The starting design is an antibody Fv set against a bacterial OB-fold nucleic acid binding domain-containing protein, of which the sequence here may be a single domain.

Target: MFIQIDQLKRIRTKNGQNMAFITLNDGLNNLDGVVFPDAYKKFEIYLNKTDTLIVKGKFEYRNNKKQLIINQIESVASFESNKLA

Starting design: VH: EVQLQESGPSLVKPSQTLSLTCSVTGDSIARKYVSWIRKFPGNKLEYMGYIWSNGYIGYHPSLKSRISITRDTSKNQHYLQLSSVTTEDTATYYCANINLQYWGEGTLVTVSA VL: DIVLTQSPATLSVTPGDSVSLSCRASQSVSRVLHWYQQKSHESPRLLIKYASTLMSGIPSRFSGSGSGTDFTLSINSVETEDFGMYFCQQDYDEIDTFGGGTKLEIK

Here is the predicted structure of the unmutated complex.
Amino acid sequence: MFIQIDQLKRIRTKNGQNMAFITLNDGLNNLDGVVFPDAYKKFEIYLNKTDTLIVKGKFEYRNNKKQLIINQIESVASFESNKLA
Amino acid sequence: EVQLQESGPSLVKPSQTLSLTCSVTGDSIARKYVSWIRKFPGNKLEYMGYIWSNGYIGYHPSLKSRISITRDTSKNQHYLQLSSVTTEDTATYYCANINLQYWGEGTLVTVSA
Amino acid sequence: DIVLTQSPATLSVTPGDSVSLSCRASQSVSRVLHWYQQKSHESPRLLIKYASTLMSGIPSRFSGSGSGTDFTLSINSVETEDFGMYFCQQDYDEIDTFGGGTKLEIK
């Protein structure tokens, strides 16, 4: 899904790993998302920019609230370049 | 699109607990996240802590033993408590959203005997 | 803690001058550095996010550059409304930190 990050909070876990809570805007709705440590490590560079992103993940419910567990991120520019190849 | 307003006593005695309220209006998503920041005399800013929409809370390590951030989502209010205050806690206190784009007006709290 | 050191502490200039304000981080913050303006009796105003992205409604005479540890806020042709305090801020770490500020004042 194509999204923009509205708000982001970086979290340092007790084990010293990094992760993030984010609020995503897909053009119609806002959605809470989570980038757990493994995904954060792989995709951190995309969280340090203001670009429109393509994210992939699974929806889960926590405390009766829907959130997206994000496990893949790429930029729109990277996605379009790969399609042309 | 979001408005924040701090309120509470402007004078607190040493050893007491400083208690402030942040009232949030506007965008309903933004009402679920708050950061607390203070500005000391001399223009030094300190990030005190935050609460995320899912209830996760983070505190500045130097304040962790005496700070409490809570909220009441039914009232769109967030609360800061800072216990065992000293004159060094005299500052202007702000609430803001997480990305620090929208700030309250700030409230000066003086700690004096 | 990530320490942000701003220099100079004070800039005295005449309207029309162009200026650059420095912010240096004690360790890399990537591009996760933001710039604020605070005038007397006002709350901080976000000018620039992620080192170089100008916020909506901020005049184009403001610009930002840098990544890693060295960052610059530039004001091309200072106007009278630009005088006040300027702060850098990082949120690369969970607990944000602010620089000590640069006061931009009229000469």
């Amino acid at each position: 899904m194509f999204i923009q990050i509205d708000q982001l909070k970086r979290i340092r876990t007790k084990n010293g790993q990094n992760m993030a809570f984010i609020t995503l805007n897909d053009g119609l709705n806002n959605l809470d998302g989570v980038v757990f440590p493994d995904a954060y490590k792989k995709f951190e560079i995309y969280l340090n920019k203001t670009d429109t992103l393509i994210v992939k993940g699974k929806f889960e419910y926590r405390n009766n609230k829907k959130q997206l567990i994000i496990n893949q991120i790429e930029s729109v520019a990277s996605f379009e370049s790969n399609k042309l190849a | 699109e979001v408005q924040l307003q701090e309120s509470g006593p402007s004078l607190v005695k040493p050893s007491q607990t400083l208690s402030l309220t942040c009232s949030v209006t506007g965008d309903s998503i933004a009402r679920k996240y708050v950061s607390w920041i203070r500005k000391f005399p001399g223009n030094k800013l300190e990030y005190m802590g935050y609460i995320w929409s899912n209830g996760y809370i983070g505190y500045h390590p130097s304040l962790k033993s005496r700070i409490s951030i809570t909220r009441d989502t039914s009232k769109n209010q967030h609360y800061l408590q800072l216990s065992s205050v000293t004159t060094e806690d005299t500052a202007t206190y702000y609430c803001a959203n997480i990305n620090l784009q929208y700030w309250g007006e700030g409230t000066l709290v003086t700690v004096s005997a | 803690d990530i320490v942000l050191t701003q220099s100079p502490a004070t800039l005295s200039v005449t309207p029309g001058d162009s200026v650059s304000l420095s912010c240096r981080a004690s360790q890399s913050v990537s591009r996760v550095l933001h710039w604020y303006q605070q005038k007397s009796h006002e709350s901080p105003r976000l000018l620039i996010k992620y080192a170089s992205t100008l916020m909506s409604g901020i005049p184009s005479r403001f610009s930002g550059s840098g990544s890693g540890t060295d960052f610059t806020l530039s004001i091309n042709s200072v106007e009278t409304e630009d005088f006040g305090m300027y702060f850098c801020q990082q949120d690369y770490d969970e607990i944000d930190t602010f620089g000590g500020g640069t006061k931009l004042e009229i000469k």

H: marks heavy-chain residues, L: marks light-chain residues, and target residues have no prefix. Numbering runs sequentially along each chain and follows no antibody scheme. All structures and binding effects here are computed rather than measured, and may be mistaken.

The Fv straddles the target strand from D6 to R12. CDR-H3 hydrogen bonds to D6 and Q7, while CDR-H2 lays aromatic side chains over K9, I11 and F21. CDR-L3 forms salt bridges from L:D96 to K9 and from L:D91 to R10. On the flanks, CDR-H1 meets T23, N30 and D32, and the other light-chain loops reach N48 and T50. Each variant is compared with its parent, the best design up to that point.

What happens when CDR-H1 takes the edit H:I29V? The complex is predicted to be strongly destabilized. H:I29 packs against N30 in the parent, but the variant has no reliable pose. Valine is only one carbon smaller, so that contact hardly explains an effect this large; isoleucine may also support the shape of the loop.

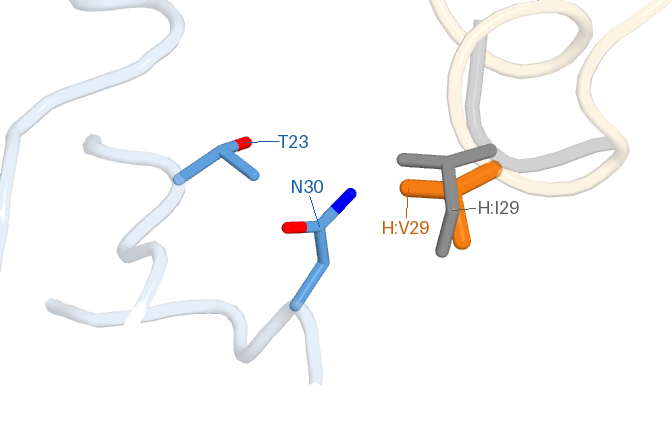
H:I29V, laid onto the parent's pose near T23 and N30, with the old side chain gray, the new one orange and target residues blue. Throughout, dashed lines are the polar contacts of just the one model drawn; the text counts only contacts that most of the models share.

How does H:Y50L, in CDR-H2, fare? It is predicted to destabilize the complex. The tyrosine lies against K9 and I11, and with leucine the binder cannot be placed with confidence. A flat ring probably covers the hydrocarbon stem of the lysine better than a shorter, branched side chain can.

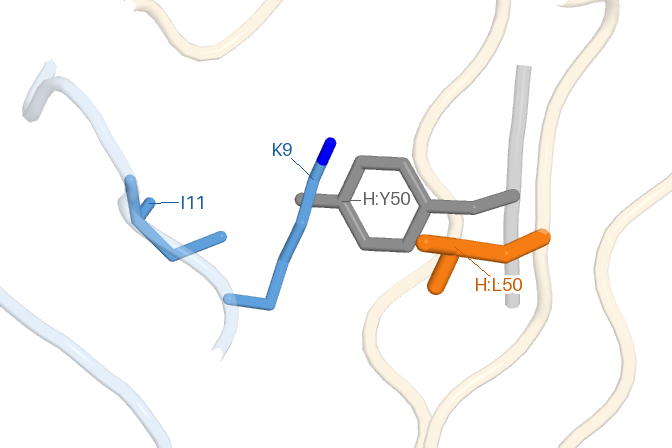
H:Y50L with target residues K9 and I11.

Further along that loop, what does H:N54F do? The edit is predicted to stabilize the complex, and the variant becomes the parent. Asparagine only grazes F21 and N63, whereas phenylalanine packs against R62, N63, K65 and Q67. These residues are polar, but the longer ones offer carbon-rich stems for a ring to rest on. That added packing seems to outweigh the hydrogen bonds lost from H:S53 to D32 and K65, and from the H:N99 backbone to Q7.

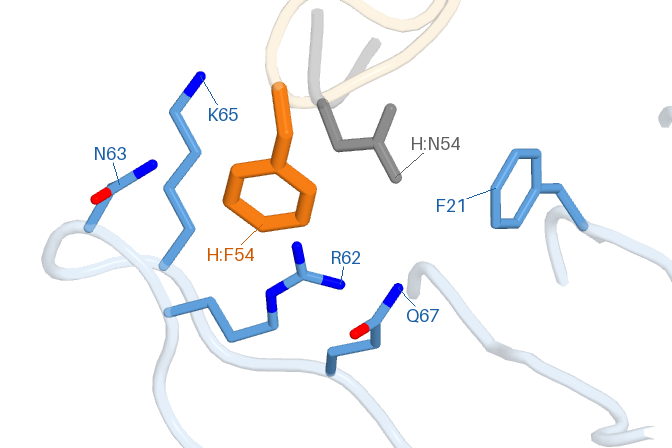
H:N54F among F21, R62, N63, K65 and Q67.

What about exchanging tryptophan for leucine with H:W52L? Predicted stability stays about the same, so the parent is retained. Tryptophan touches Q7, K9, F21, I22 and T23, while leucine keeps just K9 and F21. H:S53 regains its hydrogen bond to D32, which may compensate. Hydrophobic cover over K9 and F21 could be the main contribution of this position.

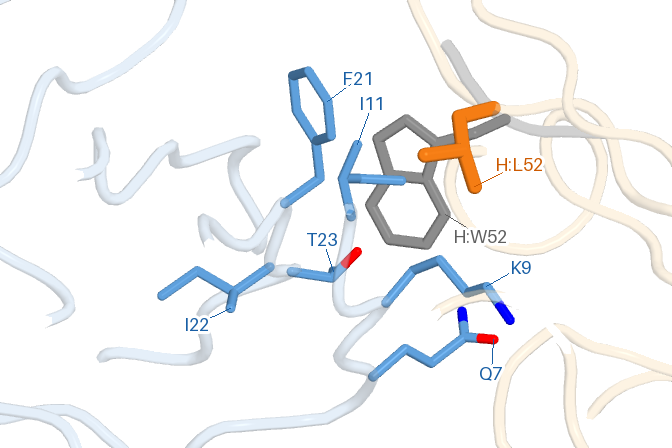
H:W52L beside Q7, K9, I11, F21, I22 and T23.

In CDR-H3, what follows from H:I98Y? A large destabilization of the complex is predicted. Isoleucine packs on Q7 and K9 while its backbone hydrogen bonds to Q7; the tyrosine variant finds no dependable pose. A backbone bond requires close approach, and the longer, rigid side chain may leave too little room for it.

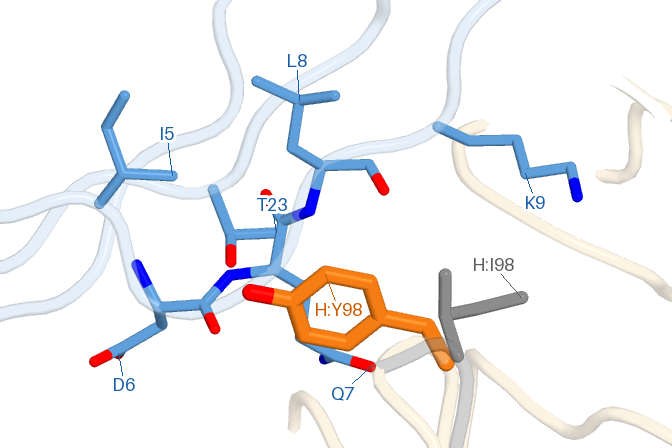
H:I98Y, superimposed on the parent's pose, with I5, D6, Q7, L8, K9 and T23.

What is the effect of H:D27W in CDR-H1? It is predicted to leave stability essentially unchanged, and it is not kept. The aspartate sits near the like charge of D6, and tryptophan removes that pairing but makes no lasting target contact. The repulsion is apparently mild, and a large ring adds little without a surface to lie on.

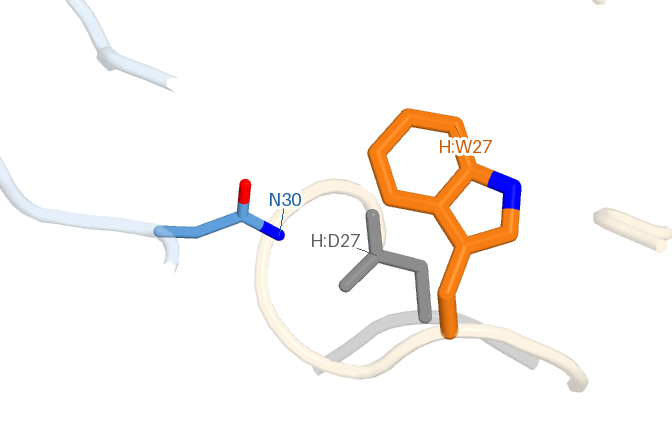
H:D27W near target residue N30.

Back in CDR-H3, how does the complex respond to H:N99G? It is predicted to be greatly destabilized. The parent's asparagine hydrogen bonds to the backbone of D6, and the pose becomes uncertain with glycine. Removing the side chain takes away a polar grip on the strand and probably loosens the loop as well.

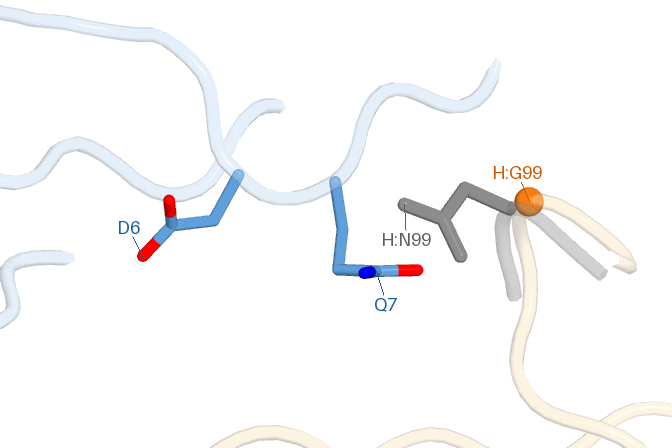
H:N99G alongside D6 and Q7.

On the light chain, what does L:E94L bring to CDR-L3? This edit is predicted to destabilize the complex severely. The glutamate residue packs on I11 and makes a backbone hydrogen bond to K9. Leucine packs on I11 and R12, but the backbone bond disappears, as does the contact of H:F54 with N63. Hydrophobic packing seems a poor substitute for an acid beside a stretch carrying K9, R10 and R12.

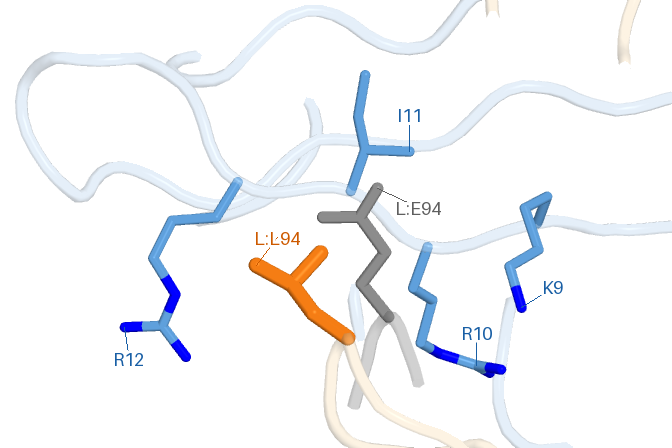
L:E94L against K9, R10, I11 and R12.

How does arginine compare with tyrosine in H:Y50R? The variant is predicted to destabilize the complex sharply. The ring's packing on K9 and I11 gives way to a pose too uncertain to interpret. Like leucine, arginine lacks the aromatic ring, and it would also bring positive charge next to K9, which could explain its larger penalty.

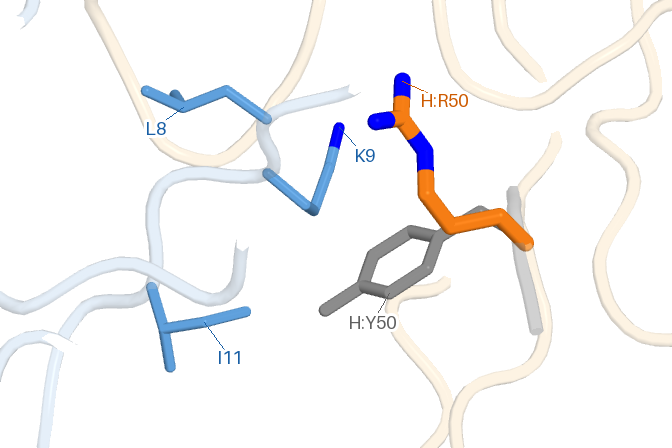
H:Y50R, overlaid on the parent's pose, with L8, K9 and I11.

What comes of L:V32Q in CDR-L1? Destabilization of the complex is predicted. Valine packs on R10 and N48; glutamine keeps the R10 contact and hydrogen bonds to N48. A salt bridge also appears between H:R31 and D32, but H:I29 leaves T23 and N30, and H:Y50 leaves I11. The longer side chain may shift the whole Fv, trading packing for polar bonds of less value.

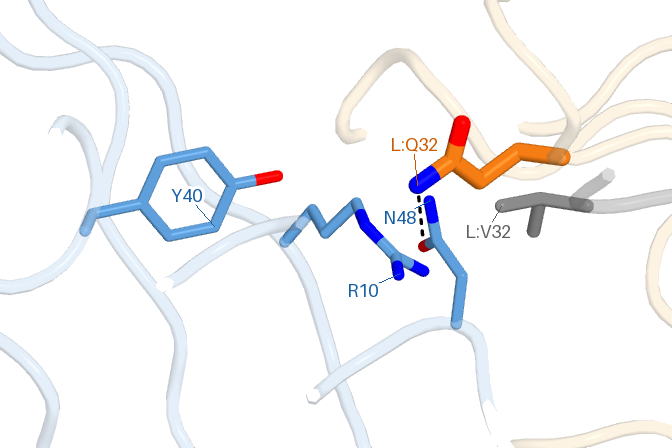
L:V32Q with R10, Y40 and N48.

What does H:Q101D do at the base of CDR-H3? It is predicted to stabilize the complex and is carried forward alongside H:N54F. Neither glutamine nor aspartate touches the target consistently, so the effect appears indirect. Nearby, H:N99 now packs on Q7 and hydrogen bonds to the L8 backbone, and L:Y50 gains a bond to R10, although some packing on I11, N63 and T50 is lost. Aspartate may help seat the loop against the strand.

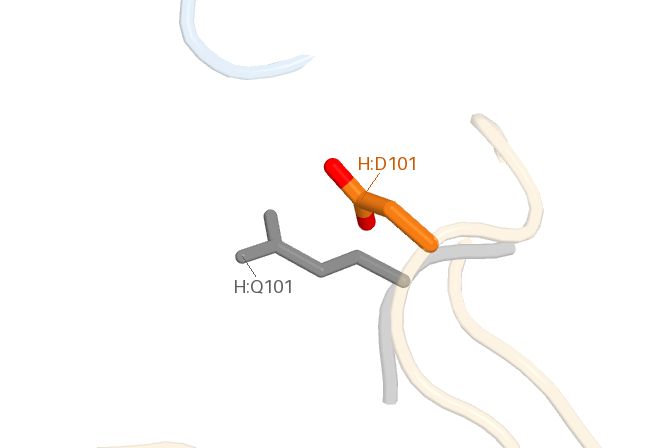
H:Q101D, with no target residue close enough to be drawn.

Returning to CDR-H1, where does H:Y33Q lead? The complex is predicted to be stabilized, and this variant becomes the new parent. Tyrosine packs on T23 and D32 and hydrogen bonds to D32, whereas glutamine bonds only to T23. Its neighbors take up the slack: H:S53 bonds to D32, H:I29 packs on D32, and H:W52 trades T23 for L8. The slimmer side chain seems to let them settle, despite lost bonds from H:N99 to D6 and from L:Y50 to R10.

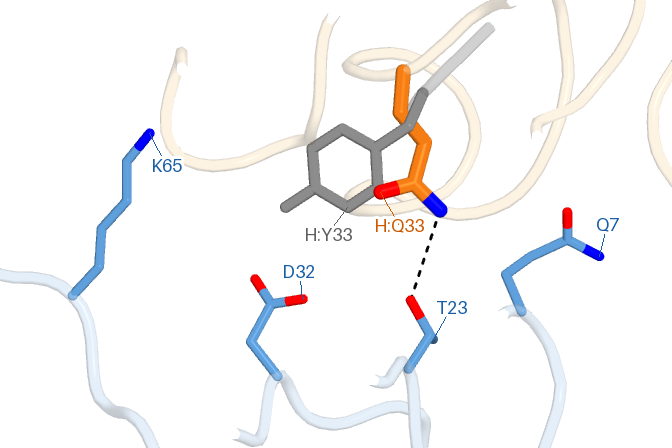
H:Y33Q among Q7, T23, D32 and K65.

In this new parent, what results from H:N99R? The edit is predicted to destabilize the complex. Asparagine packs on Q7 and L8 and bonds to the L8 backbone. Arginine keeps the backbone bond to Q7 and reaches the D6 backbone, but gives up those other contacts, while CDR-H1 loses contacts with N30, L31 and D32. Together with the glycine result, this suggests that the strand suits a short polar side chain.

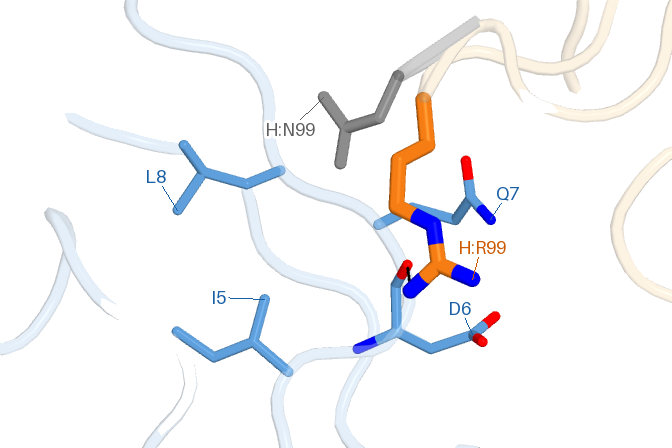
H:N99R next to I5, D6, Q7 and L8.

What if the CDR-H1 glutamine is replaced through H:Q33R? The complex is predicted to be destabilized. Arginine preserves the hydrogen bond to T23 and adds a salt bridge to D32, yet H:D27 loses its bond to N30 and H:I29 comes away from L31 and D32. Both tyrosine and arginine engage D32 directly, and both trail glutamine, perhaps because their bulk crowds the rest of the loop.

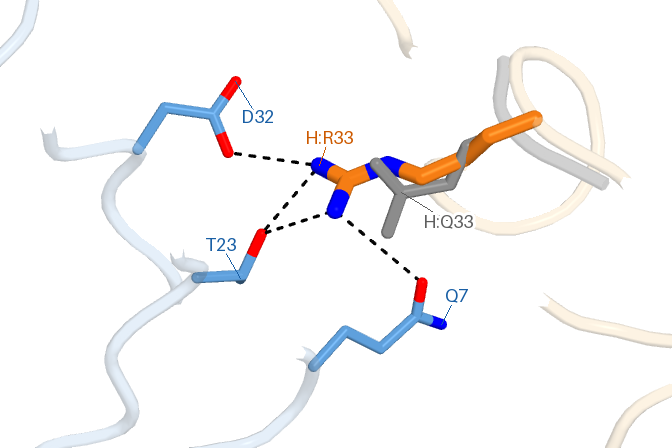
H:Q33R with Q7, T23 and D32.

What does a charge reversal, L:E94R, mean for CDR-L3? It is predicted to destabilize the complex. Glutamate here packs on I11, bonds to the R12 backbone and uses its own backbone to bond to K9. Arginine merely packs on R12, and a new salt bridge from L:D93 to R12 does not make up the difference. Leucine also loses the K9 bond, suggesting that glutamate helps hold the loop in register with this basic strand.

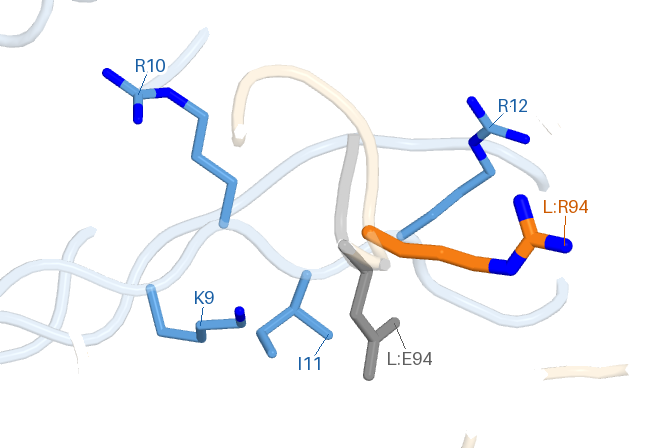
L:E94R beside K9, R10, I11 and R12.

How does L:R31N play out in CDR-L1? Little change in stability is predicted, and the parent stands. Arginine just brushes N48, whereas asparagine hydrogen bonds to its backbone. Meanwhile the bonds from L:S30 to N48 and from L:Y92 to E44 vanish, so the gain and the losses may roughly cancel.

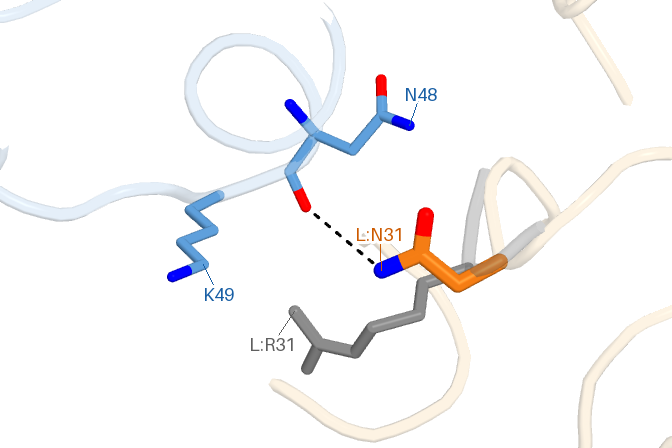
L:R31N near N48 and K49.

What about L:D93T in CDR-L3? The edit is predicted to be about neutral for the complex and is not adopted. Aspartate has no persistent target contact, and threonine only skims R10; elsewhere, H:F54 loses its packing on R62. Unlike the acids at L:91, L:94 and L:96, this one has no steady partner, which probably makes it replaceable.

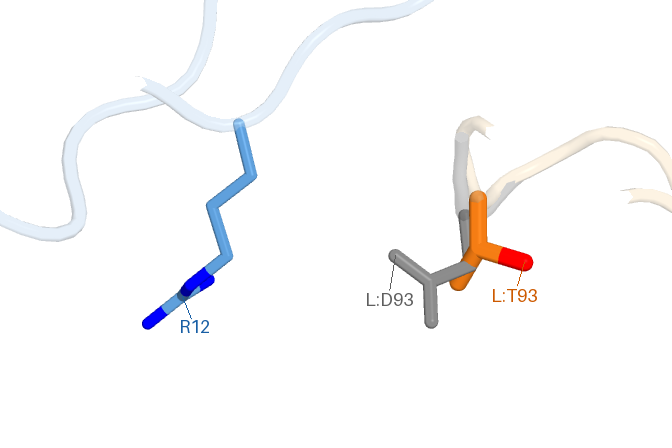
L:D93T with target residue R12.

In CDR-H2, what is the consequence of H:F54P? The variant is predicted to destabilize the complex. Phenylalanine now rests on D32, R62, K65 and Q67, while proline holds no stable contact. New bonds form from H:Q33 to Q7 and from L:Y50 to R10, but CDR-H1 loses contacts with N30, L31 and D32. Like the original asparagine, proline seems too small to cover this patch, and it may also constrain the turn.

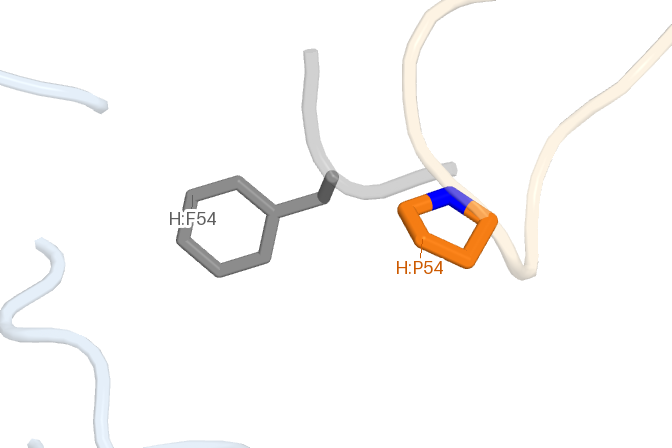
H:F54P, with the parent laid onto the variant's pose and no target residue near enough to be drawn.

The best design overall carries H:N54F, H:Q101D and H:Y33Q. Its modelled interface is confident, and its complex is predicted to be far more stable than the starting one.

Final design: VH: EVQLQESGPSLVKPSQTLSLTCSVTGDSIARKQVSWIRKFPGNKLEYMGYIWSFGYIGYHPSLKSRISITRDTSKNQHYLQLSSVTTEDTATYYCANINLDYWGEGTLVTVSA VL: DIVLTQSPATLSVTPGDSVSLSCRASQSVSRVLHWYQQKSHESPRLLIKYASTLMSGIPSRFSGSGSGTDFTLSINSVETEDFGMYFCQQDYDEIDTFGGGTKLEIK

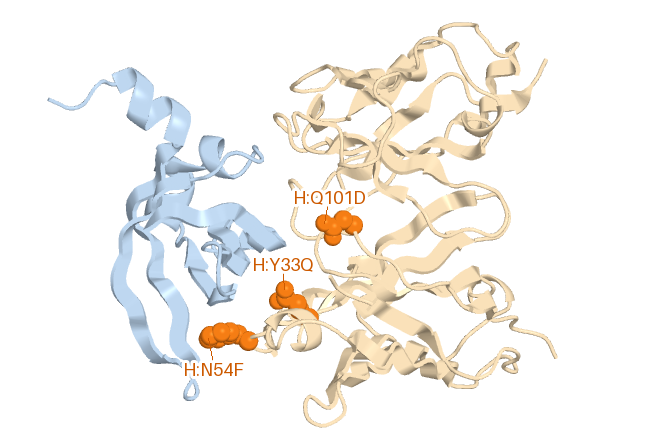
The whole final complex, with the target pale blue, the binder pale orange and side chains that differ from the start as orange spheres.

The predictions favor a close grip on the strand from Q7 to R12. At Q7 and L8, that means isoleucine at H:98 and a short amide at H:99, apparently helped by aspartate at H:101. Around K9, R10 and R12, it means glutamate at L:94, with the untested L:D91 and L:D96 supplying salt bridges. Packing on K9 favors tyrosine at H:50, while either tryptophan or leucine serves at H:52.

On the flanks, the predictions prefer an aromatic ring at H:54 against R62, K65 and Q67, a slim neutral hydrogen bonder at H:33 facing T23, isoleucine at H:29 and compact valine at L:32. The edits tried at H:27, L:31 and L:93 make little difference. The things to avoid are added positive charge beside the basic strand, extra bulk or lost side chains in CDR-H3, and new salt bridges or hydrogen bonds that come at the expense of neighboring packing.